# Shaping a minibinder against a Lacrimispora phage protein

A protein surface that mixes charges with nonpolar side chains poses a double problem: a binder must cover the greasy patches without stranding charged groups away from water or a partner. The site here was such a surface, a helix and nearby loops on a phage protein from Lacrimispora.

Target sequence (possibly one domain of the protein): MINDVYKGISVECKIVNPAAKIYRDNIPQNFKTPAFFAELIEFSPMRSVNGKQRISSQFDLQYFPDGNPTEYKTKCIQMQEELSRHFQVLEGSFYVKDRSFKLTDDVLHFQFTVDYTEAFIADETPMQELDTNTNMKED

Starting minibinder, 76 residues: SSFERNARVLADRFKDPASRERVERLIAELAERSGRPSAEEQKRLLRAIRDIARRSGEDTESIDNLVDFFIDLADN

Backbone model:
């Protein structure tokens, strides 16, 4: 599940820098540094087997340093070294692959991919615990 | 397990070797007793680690931050 992957990312970020704020999806107006910002940038469902679907998810994890702007590049290089020693297996047993770093405009970008298997959920048979079931639908 | 790894992250933040060793023993004892500790068992260990850090004079800001985070994680 994608939310469980986001949770694993936040655990890893907290371990790497406990002082940093952790944001996802949208940058709020009260954004505070130092910060990690995580965003899903590609979601690729793959073939289904035995009622299960393989999913490949690519993330961009951005680090925004704090303090004097003249130190931002140095702080990003240091953070790159710390992140490279982490993000191998995330909380929830999510294996990380295809890891790459890019420093752009004093923001560190760390891209990586997490593949996982999710049980197939078909709209044609919602729930019905029902009794039956009128609750809905379709999810 | 993920809990064991997270708890060892806390142990590694201790500078005093005697306190770190005590924390590592507590982690090992819980892991031996329970392969998948309950949320309450995890929180009890995390609180004990925090107490050890406070009594040993560690720089507790990052340890407290991680403990609070891992306690919330155990509930969710």
């Amino acid at each position: 599940m994608i939310n469980d992957v986001y949770k694993g990312i936040s655990v890893e970020c907290k371990i790497v820098n406990p002082a940093a704020k952790i944001y996802r999806d949208n940058i709020p107006q009260n954004f505070k540094t130092p910060a990690f910002f995580a965003e899903l940038i590609e979601f690729s469902p793959m073939r289904s087997v035995n009622g299960k679907q393989r999913i490949s998810s690519q993330f961009d994890l951005q680090y925004f340093p704090d303090g004097n702007p003249t130190e931002y590049k140095t702080k990003c290089i240091q953070m790159q070294e710390e992140l490279s020693r982490h993000f191998q297996v995330l909380e929830g047993s999510f294996y990380v692959k295809d890891r790459s770093f890019k420093l752009t405009d004093d923001v560190l970008h760390f891209q990586f991919t997490v593949d996982y298997t999710e049980a197939f959920i078909a709209d044609e048979t919602p729930m019905q615990e029902l009794d039956t079931n009128t609750n809905m639908k379709e999810d | 397990s993920s809990f064991e790894r997270n708890a060892r992250v806390l142990a590694d933040r201790f500078k005093d070797p005697a306190s770190r060793e005590r924390v590592e023993r507590l982690i090992a004892e819980l892991a031996e007793r329970s392969g998948r500790p309950s949320a309450e068992e995890q929180k009890r260990l995390l609180r004990a680690i925090r107490d050890i850090a406070r009594r040993s004079g560690e720089d507790t800001e990052s340890i407290d931050n991680l403990v609070d985070f891992f306690i919330d994680l155990a509930d969710n």

All structures and binding changes here were predicted by computation, not observed. The binder met the target through its helices 1 and 4. Swaps always refer to the binder, and each mutant was built on and compared with the parent, the best design up to that point.

## A18G + S62A

A18, in helix 2, had no steady target contact, while S62, in helix 4, grazed the target's P18. The pair was predicted to enhance affinity and was carried forward. A62 now rested against P18, and G18 stayed off the interface. A methyl group plausibly suited the nonpolar proline ring better than a hydroxyl, though neither swap was tested alone.

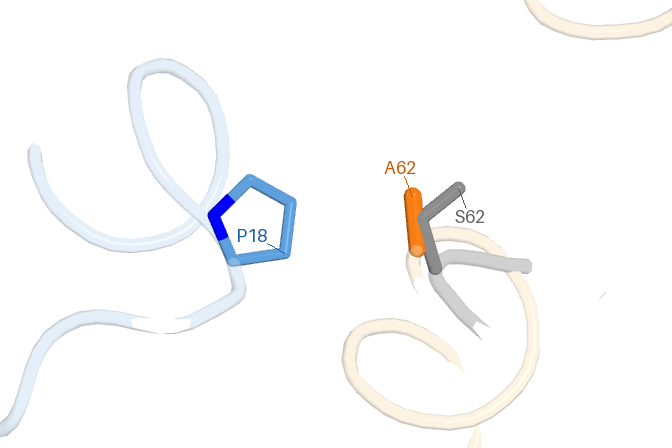
S62A beside the target's P18, with the old side chain gray, the new one orange and the target's residues blue. Here and below, any dashes link polar atoms that lie close in one sampled model; a bond that most other predictions lack is treated as absent in the text.

## N6R

N6, in helix 1, only brushed the target's V11 and I15. In the parent, arginine here appeared highly favorable to predicted binding, and it was kept. R6 formed a salt bridge with the target's loop residue E91, which the binder's S2 now also touched. That new anchor probably outweighed any repulsion from the target's nearby K7.

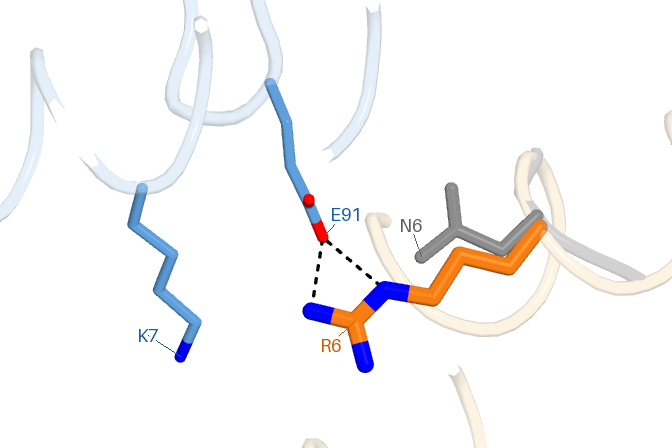
N6R with the target's K7 and E91, the old binder overlaid on the new pose.

## L10I + A11R

Neither L10 nor A11, both in helix 1, made steady contact with the target. The mutant was a stronger predicted binder and became the parent. The new side chains made no steady contact either, but the binder's F70 gained one with the target's V11. The benefit may have been indirect, through a shift in helix packing.

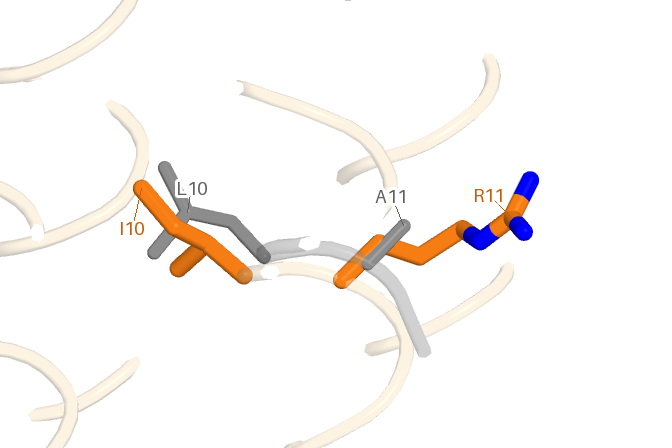
L10I + A11R, with no target residue close enough to draw.

## R6H + R13T

In helix 1, R6 paired with the target's E91, and R13 lay against its P18. Predicted binding deteriorated sharply, and the parent stood. The model could no longer place the binder reliably. Histidine, shorter and mostly neutral, would be a poor substitute in the salt bridge, though threonine may have contributed.

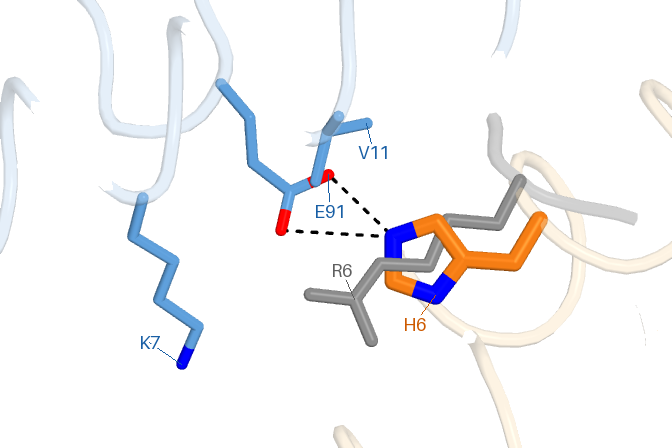
R6H with the target's K7, V11 and E91.

## G35A + D59P

G35 and D59 sat in binder loops without steady target contacts. The mutant's modelled grip was about as tight as before, so the parent was retained. Both positions stayed clear of the target, which probably explained the indifference.

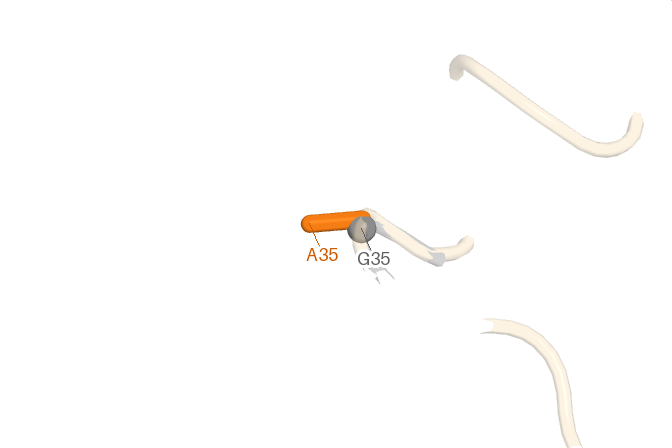
G35A, with no target residue near enough to show.

## R5M + A62W

R5, in helix 1, formed a salt bridge with the target's E12, and A62 rested on its P18. With these swaps, predicted binding fell steeply, and both were discarded. No dependable bound arrangement emerged. Methionine removed the charge and tryptophan added a large ring where a methyl had fitted, so either could have been responsible.

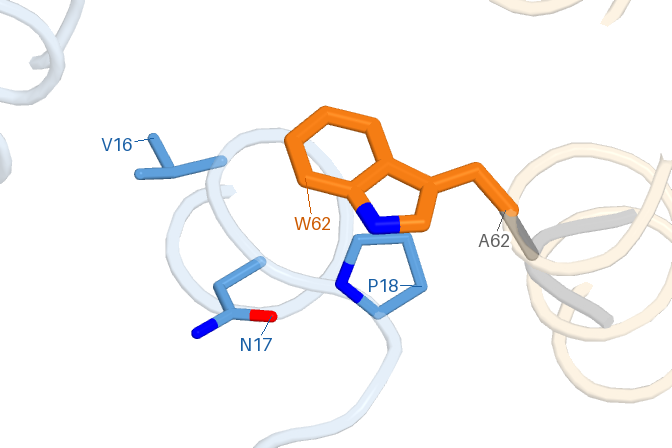
A62W with the target's V16, N17 and P18.

## L66F

L66, in helix 4, nestled against the target's K14 and P18. The swap was predicted to reduce affinity greatly and was dropped. F66 touched the same residues, so the contacts did not explain the loss. Perhaps a flat, rigid ring fitted less well than a branched chain.

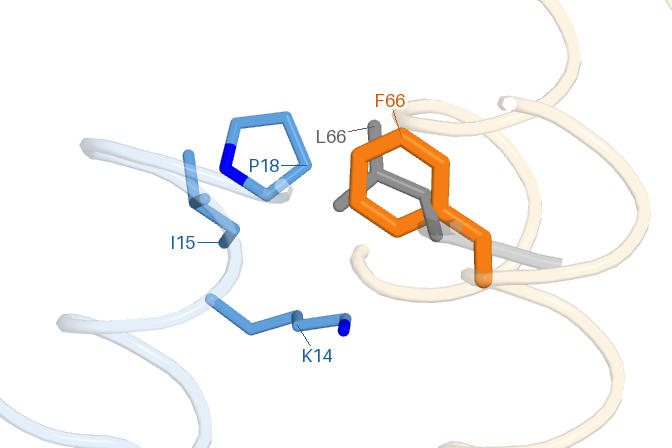
L66F with the target's K14, I15 and P18.

## S2I + F69V

S2, early in helix 1, touched the target's E91, while F69, in helix 4, lay across its S10, V11, K14 and I22. The combination looked strongly unfavorable to computed binding and was set aside. The binder's placement became uncertain. Valine probably covered too little of that broad patch, although isoleucine beside a carboxylate could also have hurt.

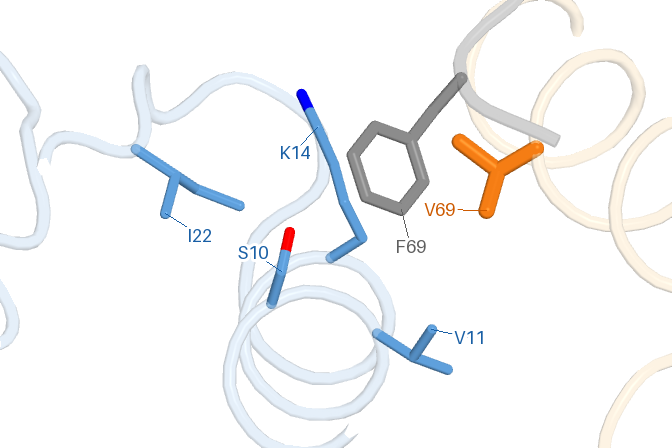
F69V with the target's S10, V11, K14 and I22.

## V9M + F69M

V9, in helix 1, met the target's I15, and F69 spanned the patch around its V11 and K14. This mutant was a much weaker predicted binder, leaving the parent in place. It had no trustworthy docked structure. Both swaps kept nonpolar character, suggesting that shape mattered at one or both positions.

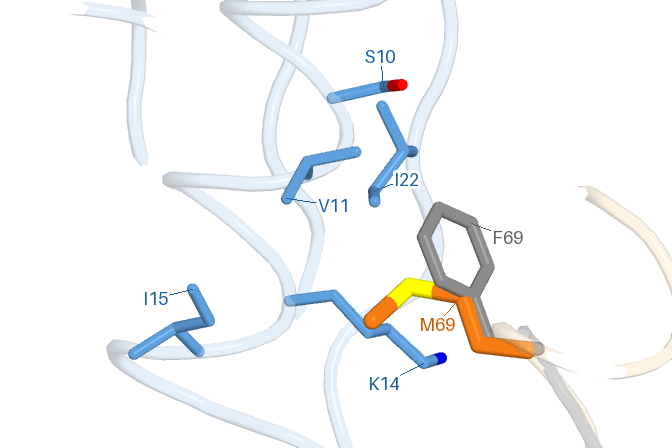
F69M overlaid on the parent's pose, with the target's S10, V11, K14, I15 and I22.

## R5Q + R6F

R5 and R6 formed salt bridges with the target's E12 and E91, respectively. Computed binding worsened drastically, and neither swap was kept. The model settled on no convincing complex. Losing both positive charges opposite the glutamates was the likely cause.

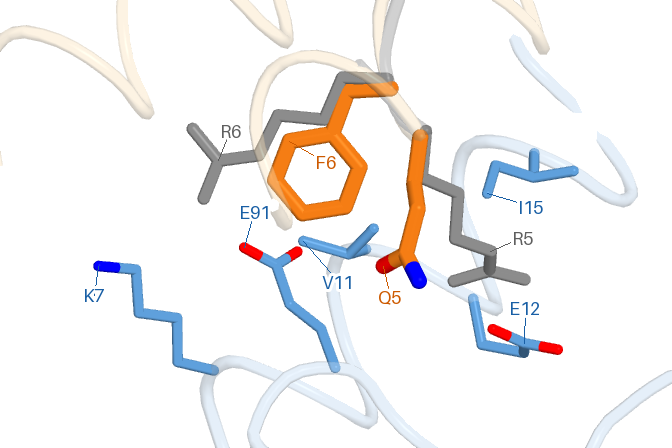
R5Q + R6F overlaid on the parent's pose, with the target's K7, V11, E12, I15 and E91.

## L66P + F69M

L66 and F69 flanked the target's K14 from neighboring turns of helix 4. The predicted grip was far looser, so the parent remained. The binding geometry was left unresolved. Proline lacks a backbone NH and may have distorted the helix, while methionine again removed the aromatic ring.

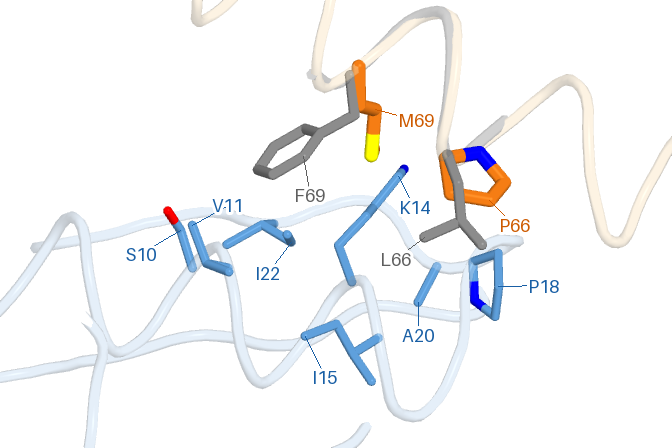
L66P + F69M overlaid on the parent's pose, with target residues including V11, K14, P18 and I22.

## R13Y + N76Q

R13 lay against the target's P18, while N76, at the binder's C-terminus, had lost its starting contact with the target's K7. With these swaps, predicted binding went up, and the mutant became the parent. Y13 only skimmed the target's I15 and P18, and Q76 made no steady contact. The contacts offered no clear explanation, and neither swap could be credited alone.

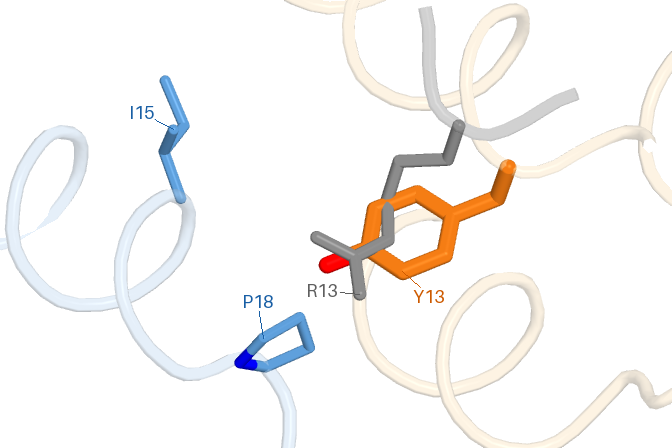
R13Y with the target's I15 and P18.

## L66W + L73Q

In helix 4, L66 touched the target's K14 and P18, and L73 leaned on its K7. The pair was strongly affinity-reducing in the prediction and was rejected. No reliable pose was found. Tryptophan may have been an awkward fit, as phenylalanine seemed to be, and glutamine offered lysine's hydrocarbon stem a more polar neighbor.

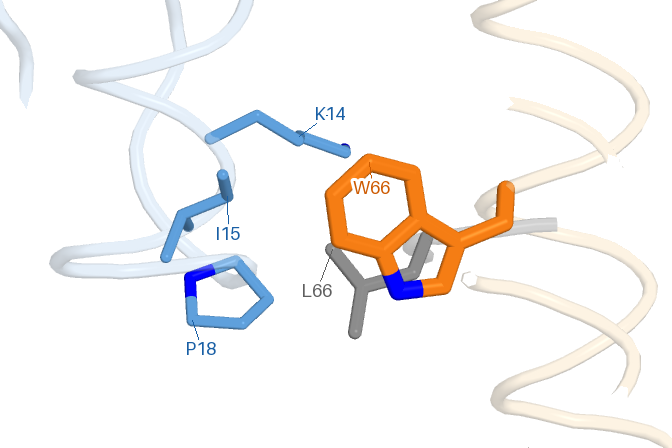
L66W with the target's K14, I15 and P18.

## R6L + Y13R

R6 bridged to the target's E91 near its K7, and Y13 lightly touched its I15 and P18. In the parent, these swaps seemed very unfavorable to predicted binding, and they went no further. The model was unsure where the binder belonged. Since earlier parents had carried R13, suspicion fell mainly on the loss of R6's charge.

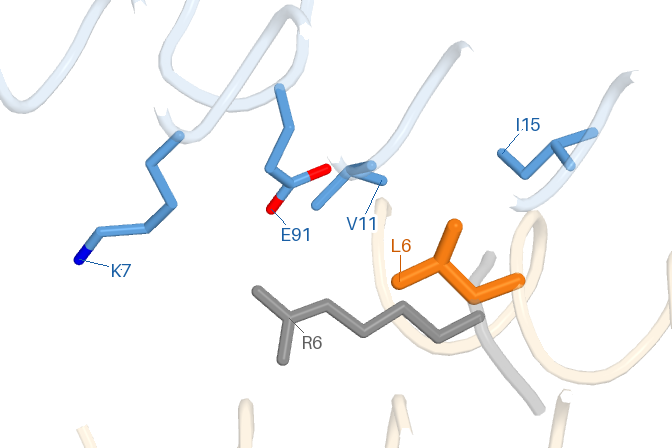
R6L with the target's K7, V11, I15 and E91.

## V9Q + A62R

V9 and A62 made nonpolar contacts with the target's I15 and P18, respectively. The mutant was expected to bind far more weakly than the parent and was abandoned. Its position on the target was ill defined. Both swaps put longer, polar side chains against hydrocarbon, which could have caused crowding or buried groups that prefer water.

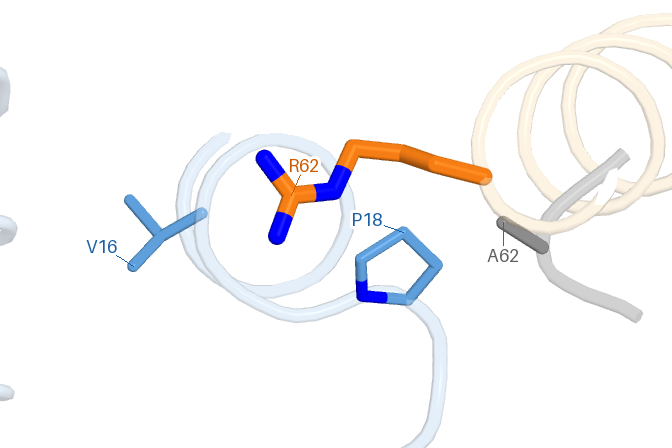
A62R with the target's V16 and P18.

## N65Y

N65, in helix 4, touched the target's P18 and hydrogen-bonded to its backbone. Modelled binding deteriorated severely, so asparagine stayed. The mutant yielded no credible complex. Tyrosine was probably too long and bulky to reproduce the small amide's close backbone contact.

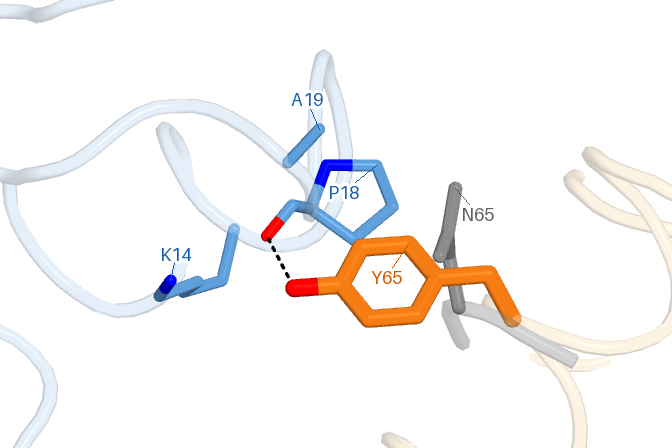
N65Y with the target's K14, P18 and A19.

## F69Y

F69 covered the target's S10, V11, K14 and I22. The computed grip became much looser, and the swap was not adopted. Y69 hydrogen-bonded to the target's S10 and the backbone of V11, and still touched V11 and K14. However, it lost the target's I22, and the binder's F70 lost the target's V11. Accommodating the hydroxyl apparently cost more in nonpolar packing than the hydrogen bonds repaid.

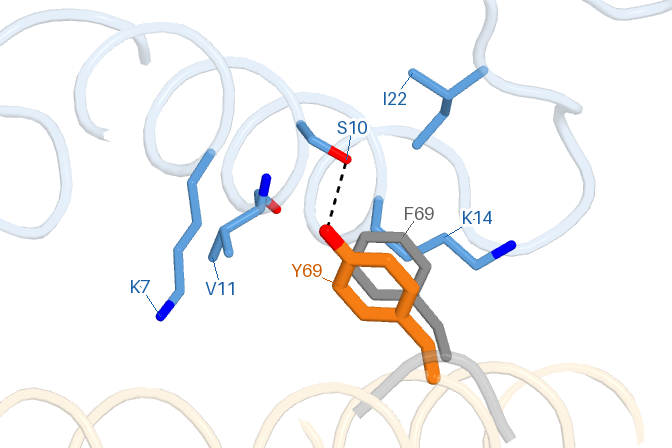
F69Y with the target's K7, S10, V11, K14 and I22.

## S2E + R5K

S2 touched the target's E91, and R5 paired with its E12. These swaps sent predicted binding down sharply, and the parent was kept. E2 still touched E91, now setting like charges together, while the shorter K5 made no steady contact. The binder's Y13 settled against the target's P18, but this evidently did not offset the likely repulsion and the lost salt bridge.

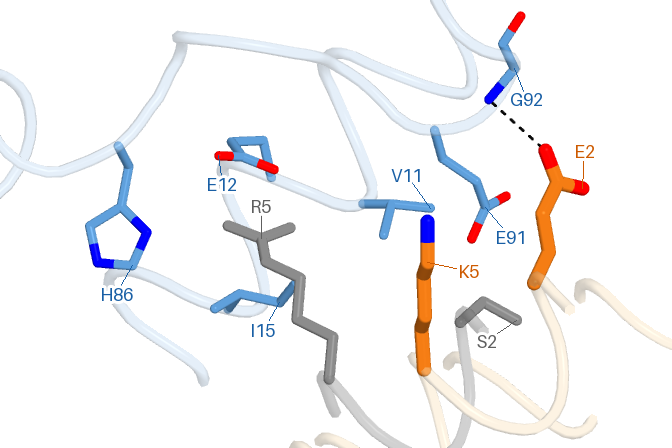
S2E + R5K with the target's V11, E12, I15, H86, E91 and G92.

## The final design

The best design overall carried N6R + L10I + A11R + R13Y + A18G + S62A + N76Q. It was predicted to bind far better than the starting design, with a confidently modelled interface.

Final sequence: SSFERRARVIRDYFKDPGSRERVERLIAELAERSGRPSAEEQKRLLRAIRDIARRSGEDTEAIDNLVDFFIDLADQ

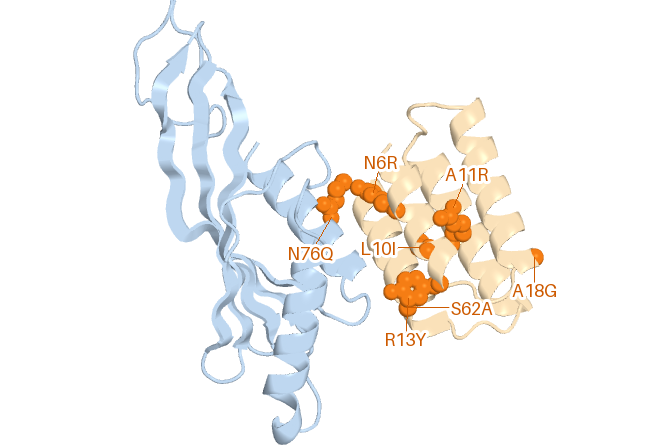
The final complex, with the target pale blue, the binder pale orange and side chains that differ from the start as orange spheres.

## What this target wants

The predictions favored arginines at binder positions 5 and 6, reaching the target's E12 and E91, with a small, uncharged residue at position 2. They also favored a closely fitted nonpolar face: V9 against the target's I15, A62 and L66 against its P18, F69 across its V11, K14 and I22, F70 on its V11, and L73 along its K7. Beside that face, the binder's N65 supplied a compact hydrogen-bonding partner for the target's backbone.

The predictions argued against removing either arginine, placing an acid beside the target's E91, enlarging binder positions 62, 65 or 66, putting proline within helix 4, or replacing F69, even with tyrosine. Single swaps supported the preferences at positions 6, 65, 66 and 69, while the rest relied on paired swaps or modelled contacts and were less certain.